# Nanobody design against a Microbacterium sigma factor

Target, a sigma factor from Microbacterium (possibly one domain of it): MTTLAPSPRTGEDDPWAGASALLPRVARGDQLAFAELYDLTAGGMFGLLRGMVDDPLRAEKLLEDVFLDVWTRAASFPGRHGSVASWLYGIARRAAARVEPTGSLEDGSAVA

Starting nanobody, numbered sequentially along the chain: QVQLVESGGGSVQAGGSLRLSCAASGYTFSIKTMGWFRQAPGKEREGVAALIRFIGWTYYADSVKGRFTVSLDNAKNTVYLQMNSLKPEDTALYYCAAGPGIAGSAFDPGRYNYWGQGTQVTVSA

Modelled complex:
């Protein structure tokens, strides 16, 4: 007797598909889950960061900073009450705001 | 474009030690994983050790765990393989490899876009 559970097809055109299943594992320190999350989402995250900063080298460094934040803050992911994509985007936006010219950080301070 | 140059190979008696180096140059910010592979005569290339640069996690083949240590000098973009308690079966051509991804097996050669020319390690009984 097999149970048919449709699972990984949700969000087929979404580069974050499968990421929601990985984040709870990351939150409990699963390094393999973190690596899978990175490879699934990092391309899209880099594209977002490239849109926020001019220098590709700076965007690469920011990408690393984003994923270090993901590793350290995964336990704060809201789980069923939030979107992984929205959560990752918030981290990326906050990281990019830290390197912008003076005066723009006021918009990001509300999320602390 | 990334270039990898290995050094530190040589001959040593069983029980001895060697330290391999792999210097990366070029557009190295795109490189997230660096690893060591080896190929003995007549055998398939196999993974030995790897690390993820920005978070510092390391991975080892079971056959070298406890004897080999991979480490990174970020300032020099250089990864090292400290090989202790060497055995004749460690004799191989050792390659440095680098790639942009971190998922999957650290020892899948398909994860790595850039390869060095290799440095020979010979361990005599």
């Amino acid at each position: 007797m097999t149970t048919l559970a449709p699972s990984p097809r949700t969000g087929e055109d979404d580069p974050w598909a499968g990421a929601s299943a990985l984040l709870p594992r990351v939150a409990r320190g699963d390094q393999l889950a973190f690596a899978e999350l990175y490879d699934l989402t990092a391309g899209g995250m880099f594209g977002l960061l490239r849109g926020m900063v001019d220098d590709p080298l700076r965007a690469e460094k920011l990408l690393e900073d984003v994923f270090l934040d993901v590793w350290t803050r995964a336990a704060s992911f809201p789980g069923r009450h939030g979107s992984v994509a929205s959560w990752l985007y918030g981290i990326a936006r906050r990281a990019a705001a830290r390197v912008e010219p003076t005066g723009s950080l006021e918009d990001g301070s509300a999320v602390a | 474009q990334v270039q990898l140059v290995e050094s530190g190979g040589g001959s040593v008696q069983a029980g001895g030690s060697l330290r391999l180096s792999c210097a990366a140059s070029g557009y190295t910010f795109s490189i997230k994983t660096m690893g060591w592979f080896r190929q003995a005569p007549g055998k398939e290339r196999e993974g030995v050790a790897a690390l993820i640069r920005f978070i510092g996690w390391t991975y080892y083949a079971d056959s070298v765990k406890g004897r080999f240590t991979v480490s990174l000098d970020n300032a020099k973009n250089t990864v090292y393989l400290q090989m202790n308690s060497l055995k004749p079966e460690d004799t191989a051509l050792y390659y440095c490899a680098a790639g942009p991804g971190i998922a999957g097996s650290a020892f899948d050669p398909g994860r790595y876009n850039y390869w060095g020319q290799g440095t020979q390690v010979t361990v005599s009984a």

All structures and binding effects described here are computed predictions, not measurements.

## CDR1 and CDR2 against the target's helices

The first mutant combines K to H at position 32 with F to W at position 54. In a word, the prediction is worse, and by far. In the starting design, K32 forms salt bridges with the target's E60 and E64, while F54 lies against target F34, Y38, E64, F67 and L68. The mutant has no reliable pose. Lost charge or added bulk could each be responsible.

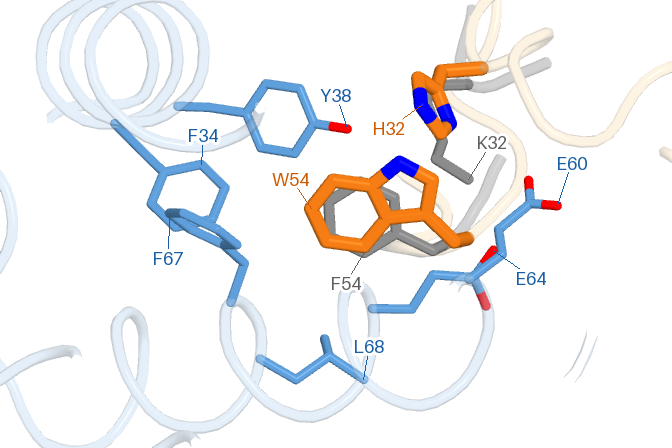
Binder edits K to H at position 32 and F to W at position 54 (old side chains gray, new orange), with target F34, Y38, E60, E64, F67 and L68 in blue. Here and below, any dashes link polar atoms that lie close in one sampled model; only those that persist from model to model count as bonds in the text.

With S to T at position 30 and I to Y at position 55, predicted binding is greatly reduced. S30 only grazes the target's E60, whereas I55 nestles against its F34, L68 and W71. No dependable pose emerges. Tyrosine may crowd that greasy patch, though neither edit is tested alone.

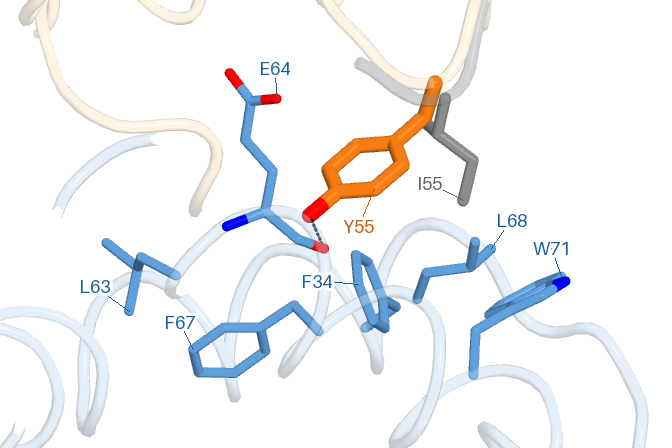
I to Y at position 55, with target F34, L63, E64, F67, L68 and W71.

With F to M at position 54 alone, the binder is expected to grip far worse, and its placement becomes uncertain. Methionine is hydrophobic too, so the target's F34, Y38 and F67 probably favor the flat, rigid ring of phenylalanine.

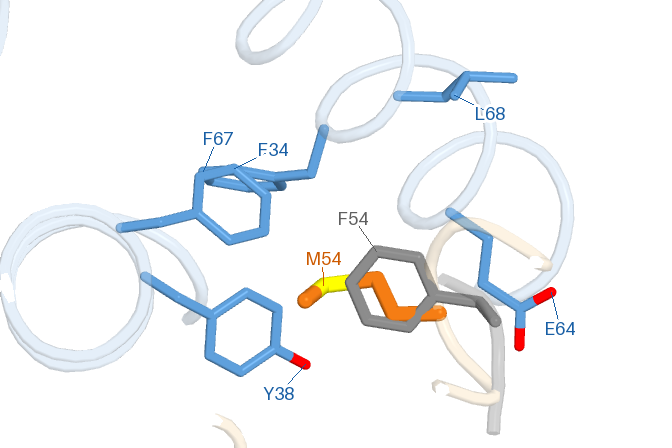
F to M at position 54, with target F34, Y38, E64, F67 and L68.

## CDR3 and the contacts flanking it

The next mutant pairs F to M at position 29 with I to L at position 102. The computed verdict is much better. M29 keeps the contacts with target L57 and E60 and also reaches K61. L102, like isoleucine, rests on target F34, A35 and Y38 and hydrogen-bonds to D39 through its backbone. The binder's A103 loses its packing on target A35, E36 and D39. Either new side chain may fit more comfortably, but the credit cannot be divided. This becomes the working design.

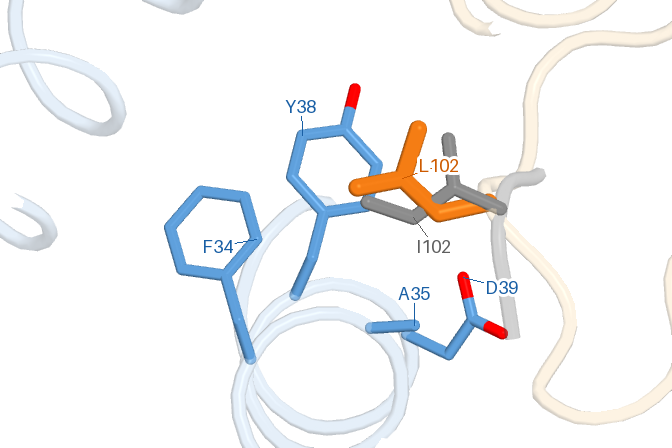
I to L at position 102, with target F34, A35, Y38 and D39.

With P to R at position 100, modelled binding is enhanced. Both residues merely brush the target's Y38. The gains appear elsewhere: binder Y27 now lies against target E60, and binder R53 forms a salt bridge with E64. The effect may be indirect, through loop shape or added positive charge near an acidic surface. R100 joins the working design.

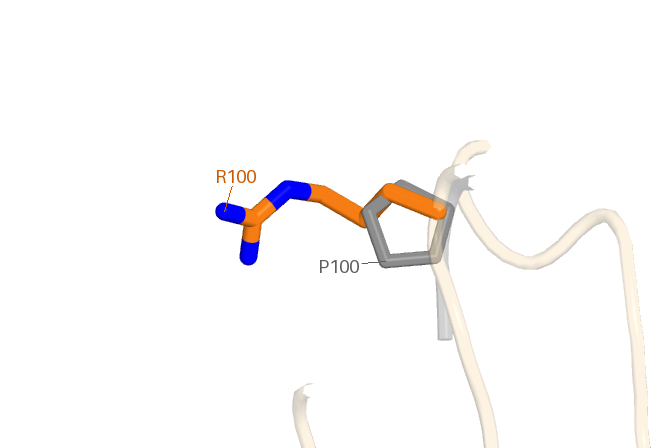
P to R at position 100, with no target residue close enough to draw.

With W to Y at position 57, the predicted grip is far weaker. W57 spans the target's Q31, F34 and W71, and the mutant finds no convincing pose. The smaller, more polar ring probably cannot cover the same surface.

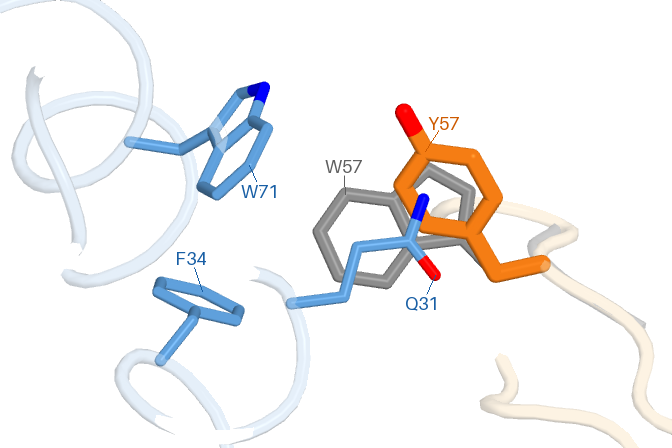
W to Y at position 57, overlaid on the earlier design's pose, with target Q31, F34 and W71.

For L to A at position 102, the forecast is much worse, with no trustworthy pose. Alanine can still offer a backbone hydrogen bond to target D39, so the likely loss is leucine's hydrophobic bulk against F34, A35 and Y38.

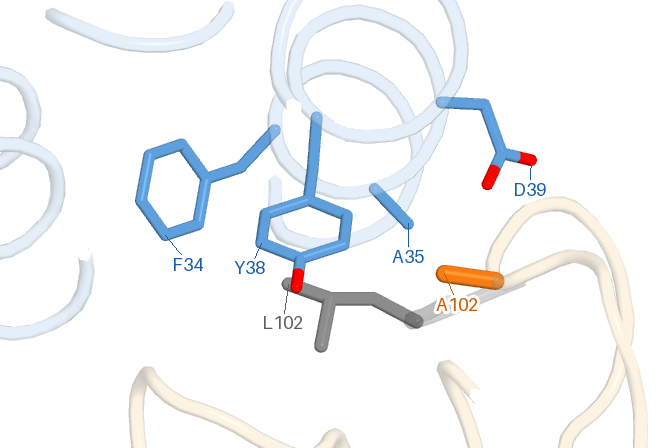
L to A at position 102, with target F34, A35, Y38 and D39.

With Y to K at position 59 and R to I at position 100, binding is expected to fall sharply. In the working design, Y59 hydrogen-bonds to the target's Q31 and R100 hardly meets the target. The mutant cannot be placed reliably, and either edit could be the cause.

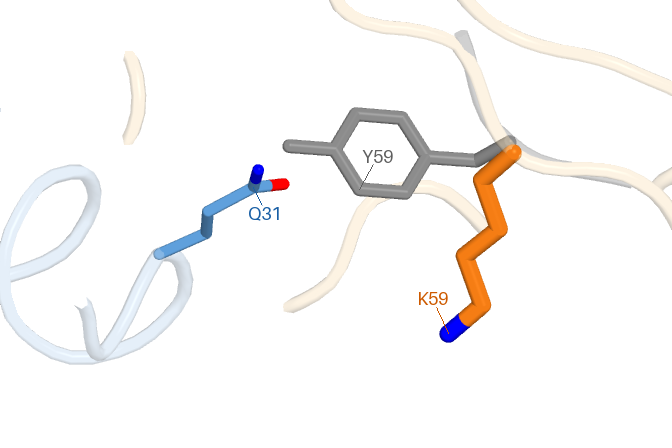
Y to K at position 59, overlaid on the earlier design's pose, with target Q31.

## The acidic patches and the aromatic surface between them

With K to E at position 32, the binder grips far worse in the model. E32 stays against target Y38 and hydrogen-bonds to it, but the salt bridges to E60 and E64 are gone. Binder Y27 also lets go of target E60, and M29 of K61. Repulsion between like charges plausibly pushes CDR1 away.

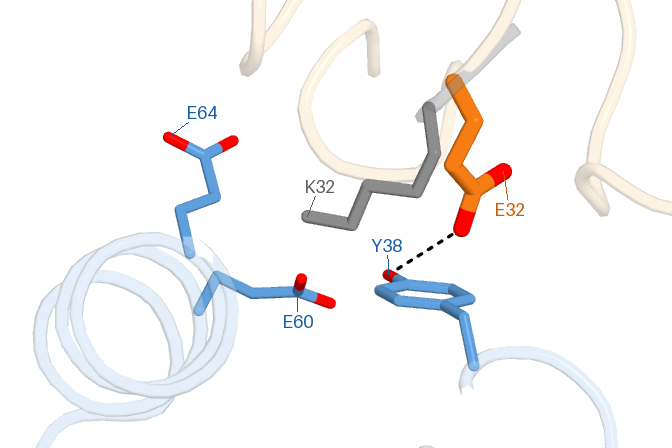
K to E at position 32, with target Y38, E60 and E64.

L to V at position 102 comes out worse in the prediction. Valine still touches target A35 and Y38, but loses F34 and the backbone bond to D39. Binder A103 loses its own bond to D39, while K32 and F54 slip off Y38. Together with the alanine mutant, this suggests that a longer side chain is needed to seat the loop.

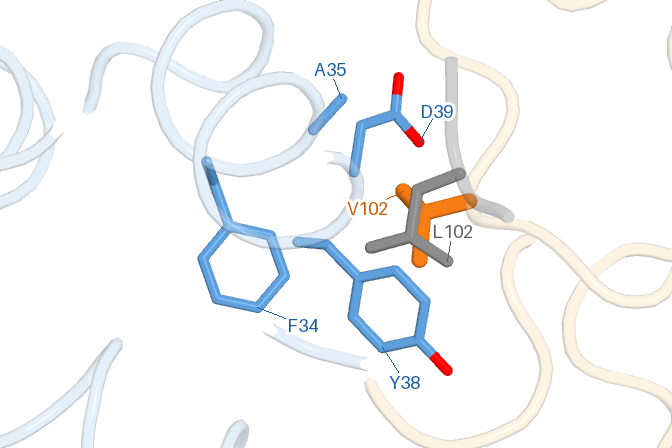
L to V at position 102, with target F34, A35, Y38 and D39.

With Y to R at position 59, computed binding drops steeply and no credible pose remains. Arginine can donate hydrogen bonds, but it may not reproduce the way tyrosine's rigid ring presents a hydroxyl to target Q31. This edit alone could also explain the earlier result with lysine, another flexible, charged residue.

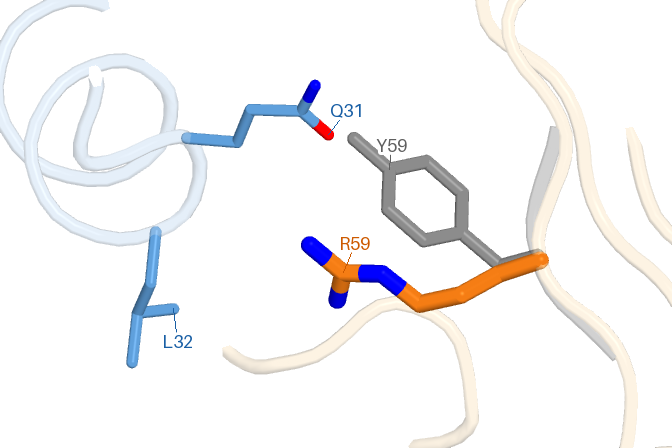
Y to R at position 59, overlaid on the earlier design's pose, with target Q31 and L32.

With I to L at position 55 and L to A at position 102, the expected grip is far poorer. I55 sits against target L68 and W71 in the working design, while the mutant's pose is unresolved. Alanine at 102 does this by itself, so little is learned about leucine at 55.

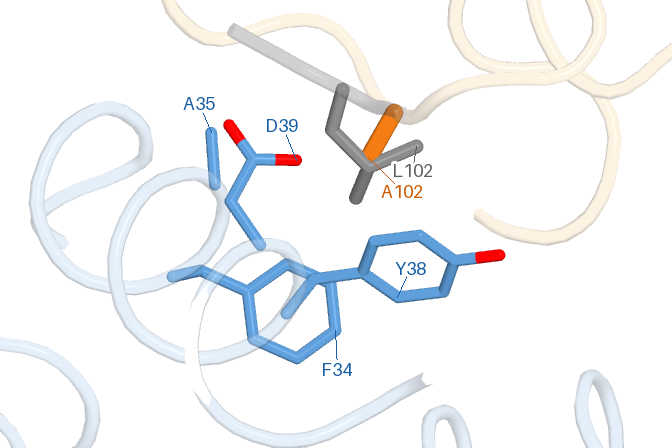
L to A at position 102, with target F34, A35, Y38 and D39.

For K to D at position 32 with A to R at position 103, the prediction is far worse. R103 keeps the backbone bond to target D39 and adds salt bridges to E36 and D39, though binder R111 loses its own bridge to D39. D32, like glutamate, hydrogen-bonds to target Y38 but gives up E60 and E64. That charge reversal probably outweighs anything R103 offers.

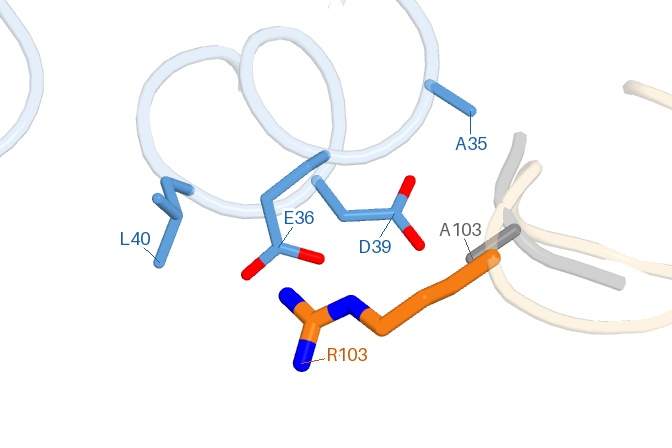
A to R at position 103, with target A35, E36, D39 and L40.

## The rim of the interface and CDR2

With R to S at position 100, predicted binding is reduced. Serine, like arginine, only skims target Y38. Binder K32 loses its packing on Y38, while F54 gains contact with target F34. These shifts explain little, but since both proline and serine trail arginine, its charge or length may matter more than simply removing proline.

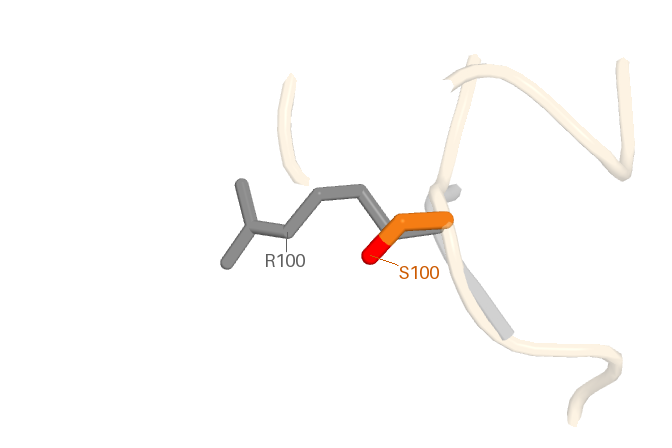
R to S at position 100, with no target residue close enough to draw.

With Y to N at position 59 and A to N at position 103, the modelled grip is much weaker, and the pose is uncertain. The original residues hydrogen-bond to target Q31 and, through the backbone, D39. Asparagine may be too short to stand in for Y59, although the edit at 103 could contribute.

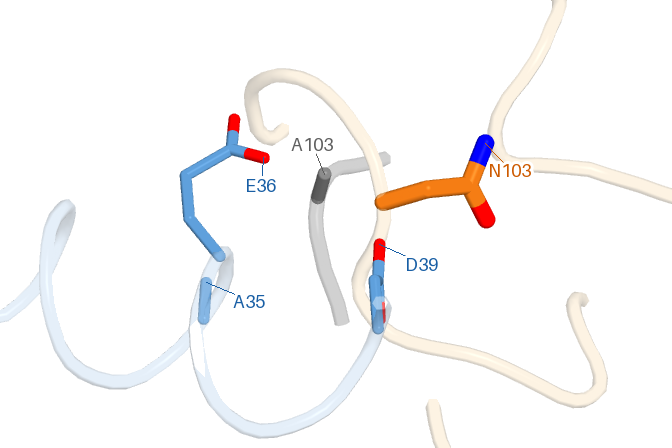
A to N at position 103, overlaid on the earlier design's pose, with target A35, E36 and D39.

S to Y at position 30 is, in a word, worse by prediction. Tyrosine presses against target E60, which serine only grazes. However, binder Y27 loses its packing on target L57 and E60 and its hydrogen bond to E60. The new ring seems to displace a more useful neighbor.

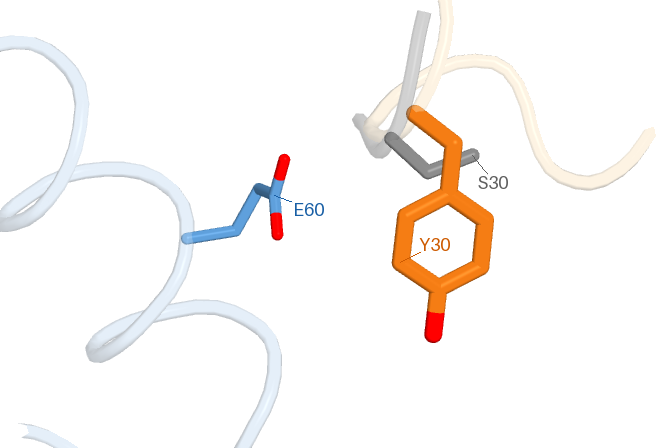
S to Y at position 30, with target E60.

With R to Y at position 53 and W to V at position 57, expected binding is severely reduced, and no pose is dependable. The edits remove the charge that pairs with target E64 and the ring that covers Q31, F34 and W71. Since even tyrosine at 57 is poorly tolerated, valine could suffice to explain this.

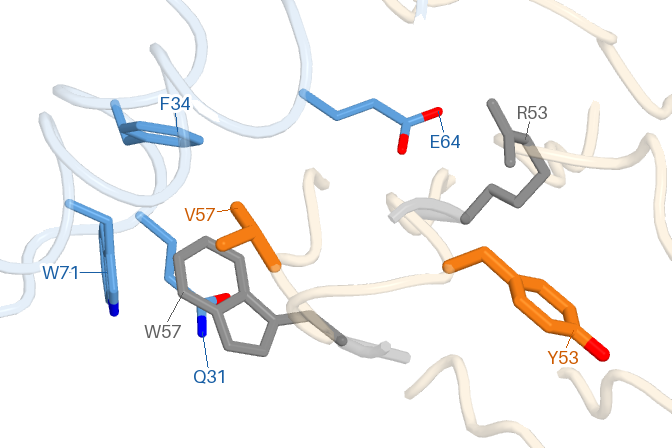
R to Y at position 53 and W to V at position 57, with target Q31, F34, E64 and W71.

## What the target wants from a binder

The best design carries F to M at position 29, I to L at position 102 and P to R at position 100. It is predicted to bind far better than the start, with a confidently modelled interface.

Final sequence: QVQLVESGGGSVQAGGSLRLSCAASGYTMSIKTMGWFRQAPGKEREGVAALIRFIGWTYYADSVKGRFTVSLDNAKNTVYLQMNSLKPEDTALYYCAAGRGLAGSAFDPGRYNYWGQGTQVTVSA

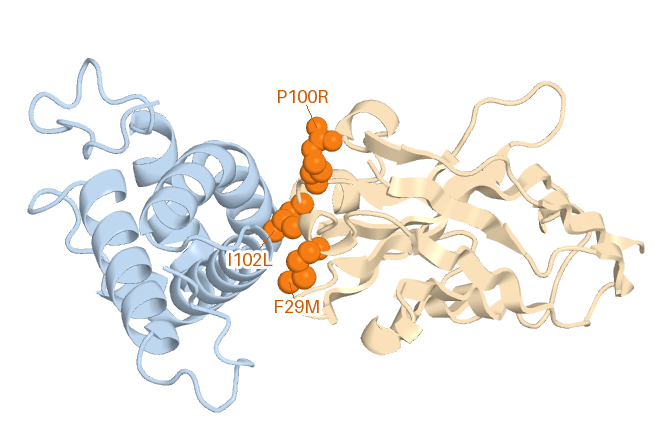
The final complex, with the target pale blue, the binder pale orange and side chains that differ from the start as orange spheres.

The predictions favor a closely fitted hydrophobic core. The binder's F54 and W57 supply aromatic rings and, with I55, cover the target's F34, Y38, F67, L68 and W71. Binder L102 needs enough length to reach target F34 while its backbone and that of A103 bond to D39. At the edges, Y59 is favored opposite target Q31, and Y27 and M29 lie along the stretch from P56 to K61.

Around that core, the predictions favor positive charge: binder K32 facing target E60 and E64, R53 facing E64, R111 facing D39, and R100, whose benefit appears indirect. They argue against an acid at binder position 32, a shorter side chain at 102, a large ring at 30, and even similar-looking replacements for F54 or W57. A new contact is worth little if it costs a neighbor its hold.